Researcher: The target is an orphan protein from Shewanella, with this sequence: MMKNDINTVLIPKLISTAHKLRLGQEADGSSDFGECIVLITTILPELQNTKAMMTLFRHMLATQERHDWLALADCLEYELPLQLQQQATDQI

The binder is a nanobody, and it starts as: QLQLVESGGGLVQAGGSLRLSCTASGSDFNMGWFRQGPGKEREFVAVIVSALGFTYYVDSVKGRFTISRDNAKNTLYLQMNSLKSEDTAVYYCAAVRYSNLEYKYWGKGTRVTVSS

What site does it cover?

Modeller: A mostly helical surface. The target's Ile37, Val38, Leu39 and Ile43 offer nonpolar side chains alongside Thr41 and Thr42, and the site also takes in polar residues such as Ser31, Gln64 and Glu65. Numbering is sequential along each chain and follows no antibody scheme. All structures and binding outcomes here are computer predictions, with designs compared by a model's score for the interface.

Researcher: What happens in the first round, with L101Y?

Modeller: It is predicted to bind more weakly. The binder's Leu101 rests against the target's Asp5, Thr42 and Ile43. With tyrosine there is no reliable pose, so its contacts cannot tell us why.

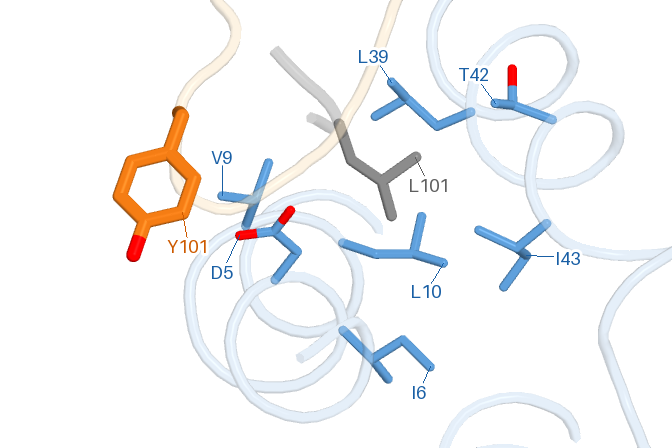
L101Y laid onto the earlier design's pose, with the old side chain gray, the new one orange and target residues, including Asp5, Thr42 and Ile43, blue. Dashes in these pictures mark polar contacts in a single prediction; the discussion ignores those that don't recur across predictions.

Researcher: And L101F, the same ring without the hydroxyl?

Modeller: That is also inferior to the start by the score. Phenylalanine keeps the target's Asp5 and Ile43 and reaches Ile6, Val9, Leu10 and Leu39, but leaves Thr42. The binder's Asn30 loses its hydrogen bond to that threonine too. Touching more residues may not make up for loosening the hold there.

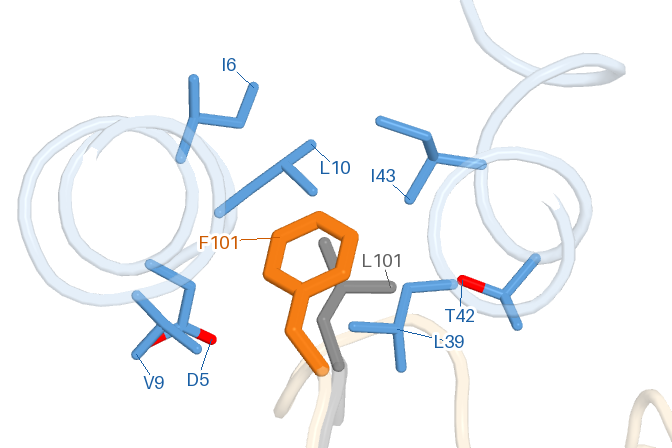
L101F with target residues Asp5, Ile6, Val9, Leu10, Leu39, Thr42 and Ile43.

Researcher: What about a charge there, L101R?

Modeller: It is predicted to bind far more weakly. Leucine's contacts give way to a pose too uncertain to interpret. A long, charged side chain plausibly suits this partly nonpolar patch poorly. Leucine stays.

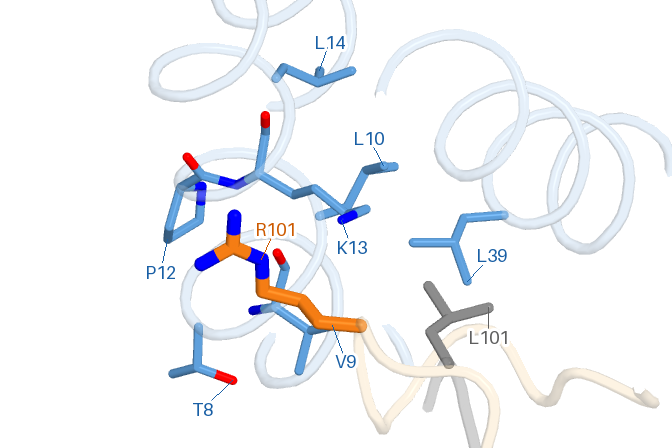
L101R laid onto the earlier design's pose, near target residues Val9, Leu10, Lys13 and Leu39.

Researcher: How does S99G fare in the same loop?

Modeller: It is superior by the score and becomes the best design so far. The binder's Ser99 only grazes the target's Asp5, whereas Gly99 makes a backbone-to-backbone hydrogen bond with the target's Thr42. The binder's Asn100 gains a backbone hydrogen bond to that threonine, while Asn30 trades its bond there for packing. Binder Leu101 shifts from target Thr42 to Leu39. Glycine allows backbone angles that other residues resist, which may let the loop settle against the helix.

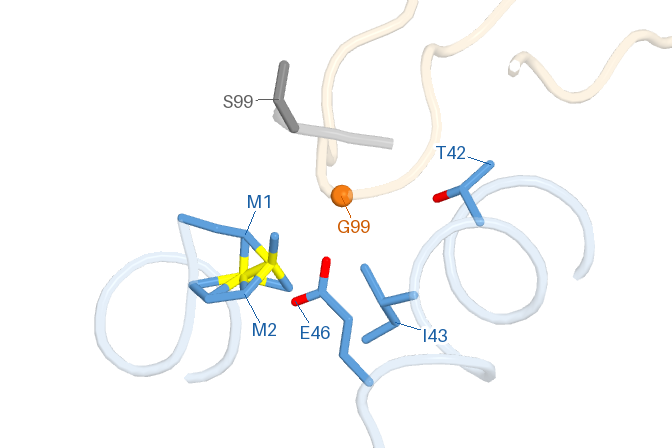
S99G with target residues Thr42, Ile43 and Glu46.

Researcher: With that glycine carried forward, what does N30R do?

Modeller: Predicted binding is weaker. The binder's Asn30 lies against the target's Val38 and Thr42, hydrogen bonding to Thr41 and the Val38 backbone. Arginine loses those bonds and rests on target Thr42 and Pro45, while the binder's Tyr98 comes off Thr42. It seems too long for this spot.

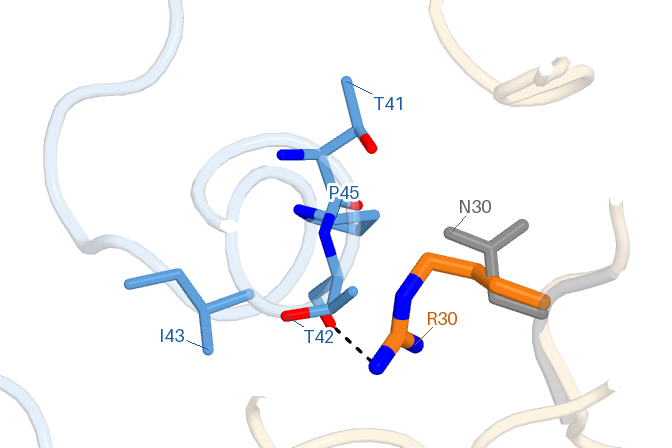
N30R, with the old binder laid onto the new pose, beside target residues Thr41, Thr42 and Pro45.

Researcher: And the mutation N100D?

Modeller: It is about level by the score, so asparagine stays. Both residues make the backbone hydrogen bond with the target's Thr42, which suggests that this side chain's change in charge matters little.

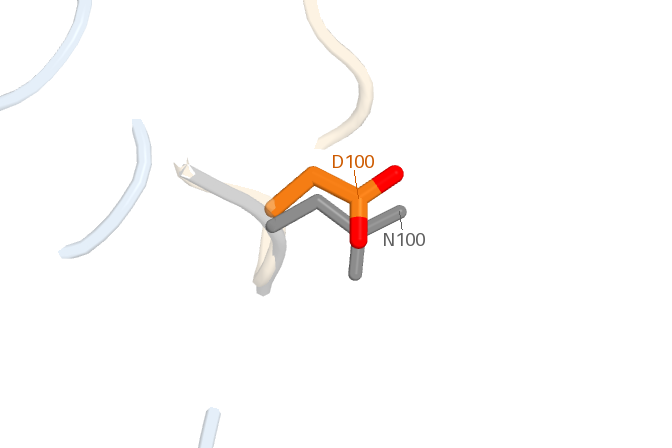
N100D, with no target residue close enough to be drawn.

Researcher: What comes of Y103I?

Modeller: Predicted binding is essentially unchanged, and the mutation is not kept. The binder's Tyr103 touches the target's Glu35, Val38 and Leu39 and hydrogen bonds to the Glu35 backbone. Isoleucine retains only the packing on Glu35. Other contacts shift both ways: binder Phe34 and Phe44 leave that glutamate, for instance, while binder Tyr56 gains hydrogen bonds to target Ser30 and Gln64. The gains may offset the losses.

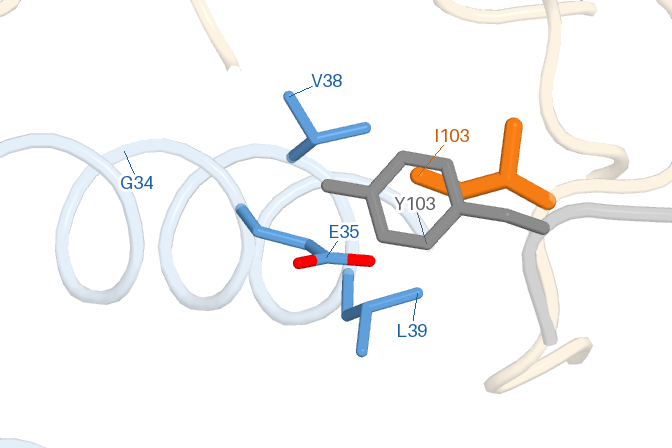
Y103I with target residues Gly34, Glu35, Val38 and Leu39.

Researcher: How does Y98L compare?

Modeller: By the score, it is inferior to the best design so far. Tyrosine and leucine both lean on the target's Thr42, and elsewhere the binder's Asp59 loses its packing against the target's His67. The local contacts do not explain the drop.

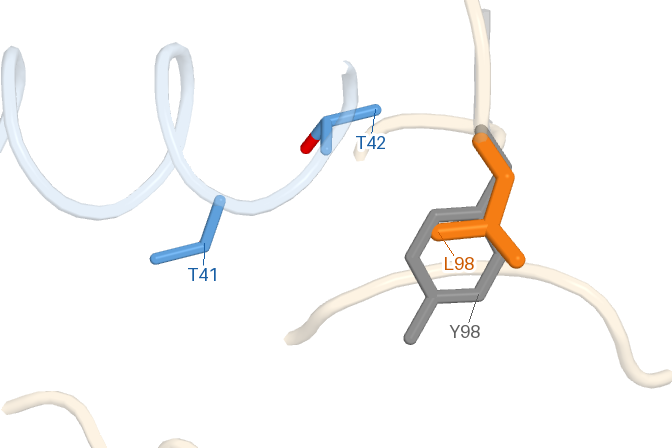
Y98L beside target residues Thr41 and Thr42.

Researcher: What about Y103F?

Modeller: It is predicted to bind more tightly and is carried forward, giving S99G+Y103F. Phenylalanine keeps the ring against the target's Glu35, Val38 and Leu39, giving up the hydrogen bond to the Glu35 backbone. A hydroxyl entering an interface must shed water, and perhaps that bond does not repay the cost. Unlike isoleucine, phenylalanine removes the hydroxyl while preserving the packing.

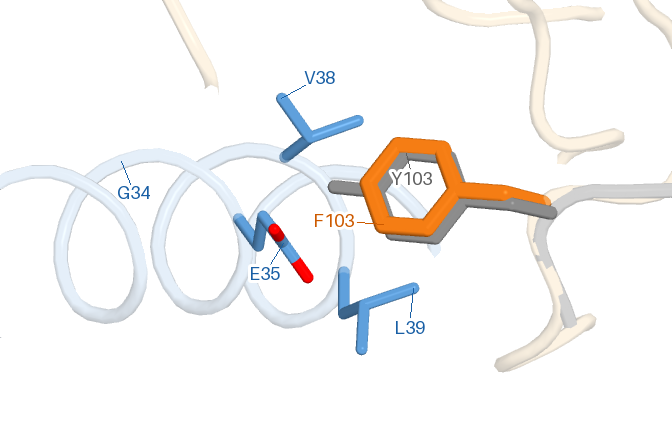
Y103F with target residues Gly34, Glu35, Val38 and Leu39.

Researcher: The next round is Y98R. What is the result?

Modeller: It comes out about even by the score, so tyrosine stays. The ring's packing on the target's Thr42 gives way to glancing contact with Thr42, Pro45 and Glu46. That packing therefore seems dispensable, though the contacts leave open why arginine is tolerated when leucine is not.

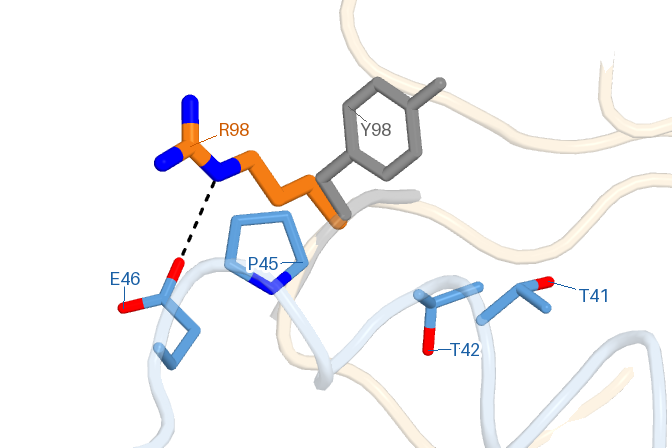
Y98R with target residues Thr41, Thr42, Pro45 and Glu46.

Researcher: Away from that loop, what does Y56L do?

Modeller: It is far inferior by the score. The binder's Tyr56 spans the target's Phe33, Gly34, Ile37, Leu61 and Gln64 and hydrogen bonds to the Ser30 backbone. Leucine holds only Phe33, Ile37 and Leu61. Binder Asp59 also loses its hydrogen bond to target Gln64, and binder Phe44 leaves target Glu35. This site probably needs the reach of the flat ring, its polar tip, or both.

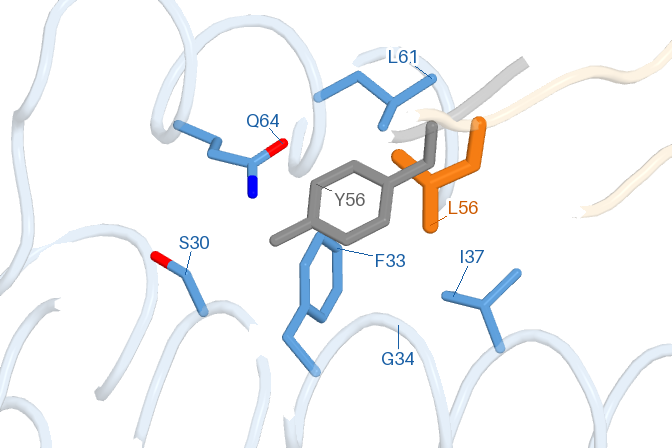
Y56L among target residues Ser30, Phe33, Gly34, Ile37, Leu61 and Gln64.

Researcher: And R97S?

Modeller: That variant is predicted to bind more weakly. Arginine and serine each just brush the target's Thr42. The binder's Tyr56 and Asp59 even gain hydrogen bonds to target Ser30, so the contacts do not account for the result. Arginine might support the loop's own shape, but that is conjecture.

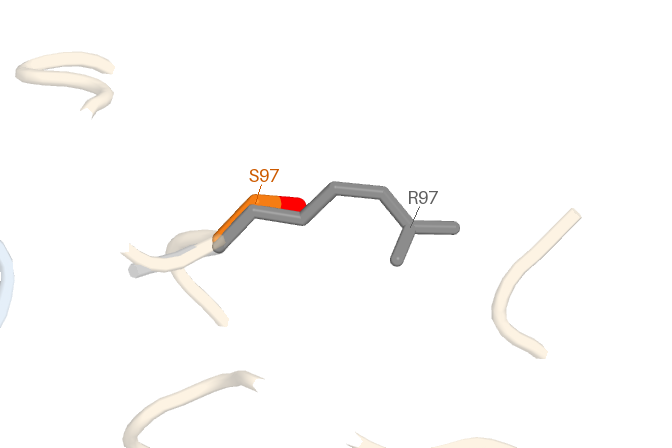
R97S, with no target residue near enough to be shown.

Researcher: Back at binder position 30, how does N30Q fare?

Modeller: It is superior by the score, making N30Q+S99G+Y103F the best design so far. Asparagine touches the target's Val38 and Thr42 and hydrogen bonds to Thr41. Glutamine, one methylene longer, lies against Val38 and Thr41 without that bond. Farther away, binder Tyr56 gains a hydrogen bond to target Ser30, and binder Asp59 meets target Trp69. Both distant gains also appear with R97S, so the likelier reason is local fit: glutamine adds reach yet stays on the patch that arginine leaves.

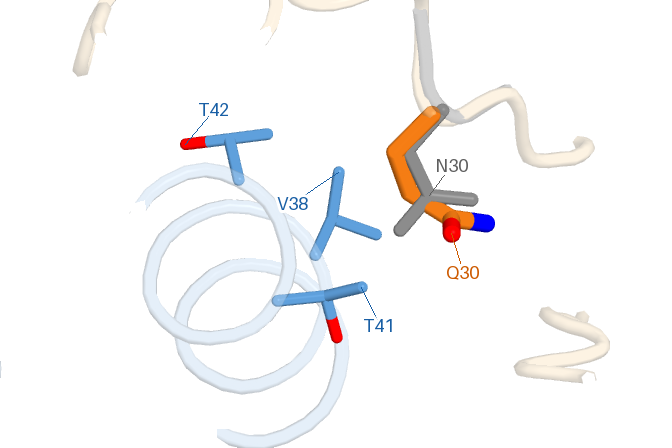
N30Q with target residues Val38, Thr41 and Thr42.

Researcher: What does V49S do on that background?

Modeller: It is predicted to bind about as tightly, and valine is retained. Both side chains sit against the target's Thr41. Serine adds a hydrogen bond to it, and binder Val47 picks up target Ile37. These gains may simply balance the lost nonpolar surface and the cost of taking a hydroxyl out of water.

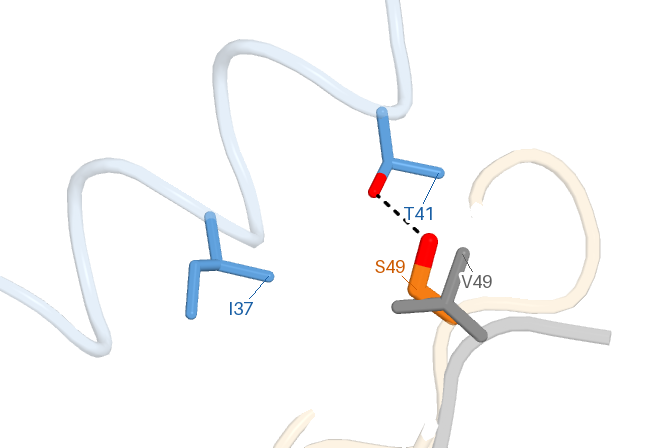
V49S beside target residues Ile37 and Thr41.

Researcher: How about V96I?

Modeller: The prediction is for much weaker binding. The binder's Val96 nestles among the target's Val38, Leu39 and Thr42, but isoleucine keeps only Thr42. Binder Phe103 also loses target Glu35 and Leu39, while binder Gln30 rearranges against the target's Thr41 and Thr42. One added carbon seems enough to push a snug cluster apart.

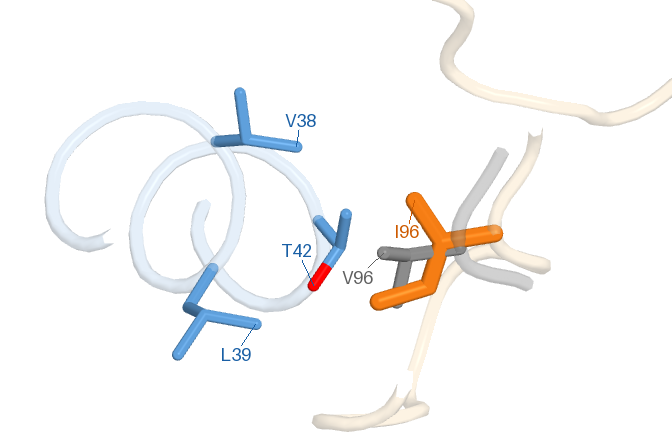
V96I with target residues Val38, Leu39 and Thr42.

Researcher: And V96Y?

Modeller: It too is far inferior by the score. Tyrosine keeps the target's Val38 and Leu39 but loses Thr42. Binder Gln30 gains a hydrogen bond to target Thr41 but leaves Val38, and binder Phe34 and Phe44 come off target Glu35. Both larger residues disturb their neighbours, which points to limited room at this position.

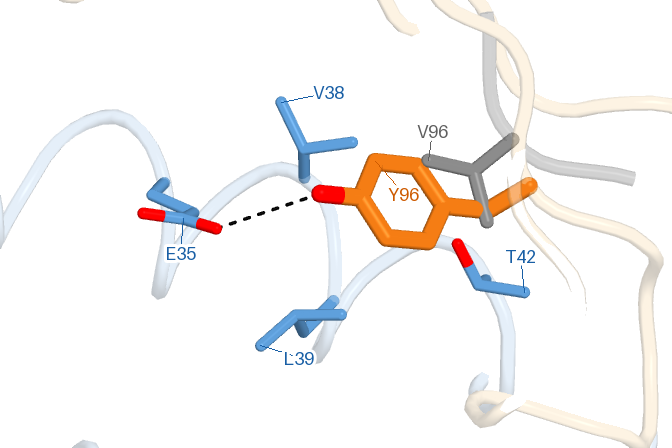
V96Y with target residues Glu35, Val38, Leu39 and Thr42.

Researcher: Which design is best overall?

Modeller: N30Q+S99G+Y103F. It is predicted to bind far more tightly than the start, and its interface is modelled with confidence. Its sequence is: QLQLVESGGGLVQAGGSLRLSCTASGSDFQMGWFRQGPGKEREFVAVIVSALGFTYYVDSVKGRFTISRDNAKNTLYLQMNSLKSEDTAVYYCAAVRYGNLEFKYWGKGTRVTVSS

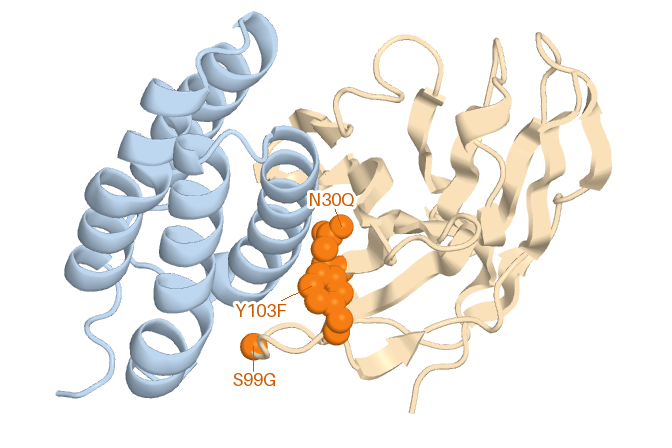
The whole final complex, with the target pale blue, the binder pale orange and the side chains changed by N30Q+S99G+Y103F as orange spheres.

Researcher: So what does this target want from a binder?

Modeller: The predictions favor a close fit around the target's Val38, Leu39, Thr41 and Thr42. On the binder, that means a compact valine at 96, glycine at 99 for backbone hydrogen bonding, leucine at 101, a ring without a hydroxyl at 103 and a neutral, medium-length glutamine at 30. They also strongly favor binder Tyr56, which stretches from the target's Ser30 to Ile37 and Gln64.

The binder's Phe44, Leu52 and Phe54 add packing, and its Lys62 forms a salt bridge with target Glu65, though no mutation tests these. There is some latitude in the binder for serine at 49, arginine at 98 and aspartate at 100.

The predictions argue most strongly against extra bulk at binder position 96, leucine at 56 and arginine at 101. They also disfavor aromatic rings at 101, arginine at 30, leucine at 98 and serine at 97. Overall, they favor side chains that fit without displacing their neighbours over those that merely add contacts.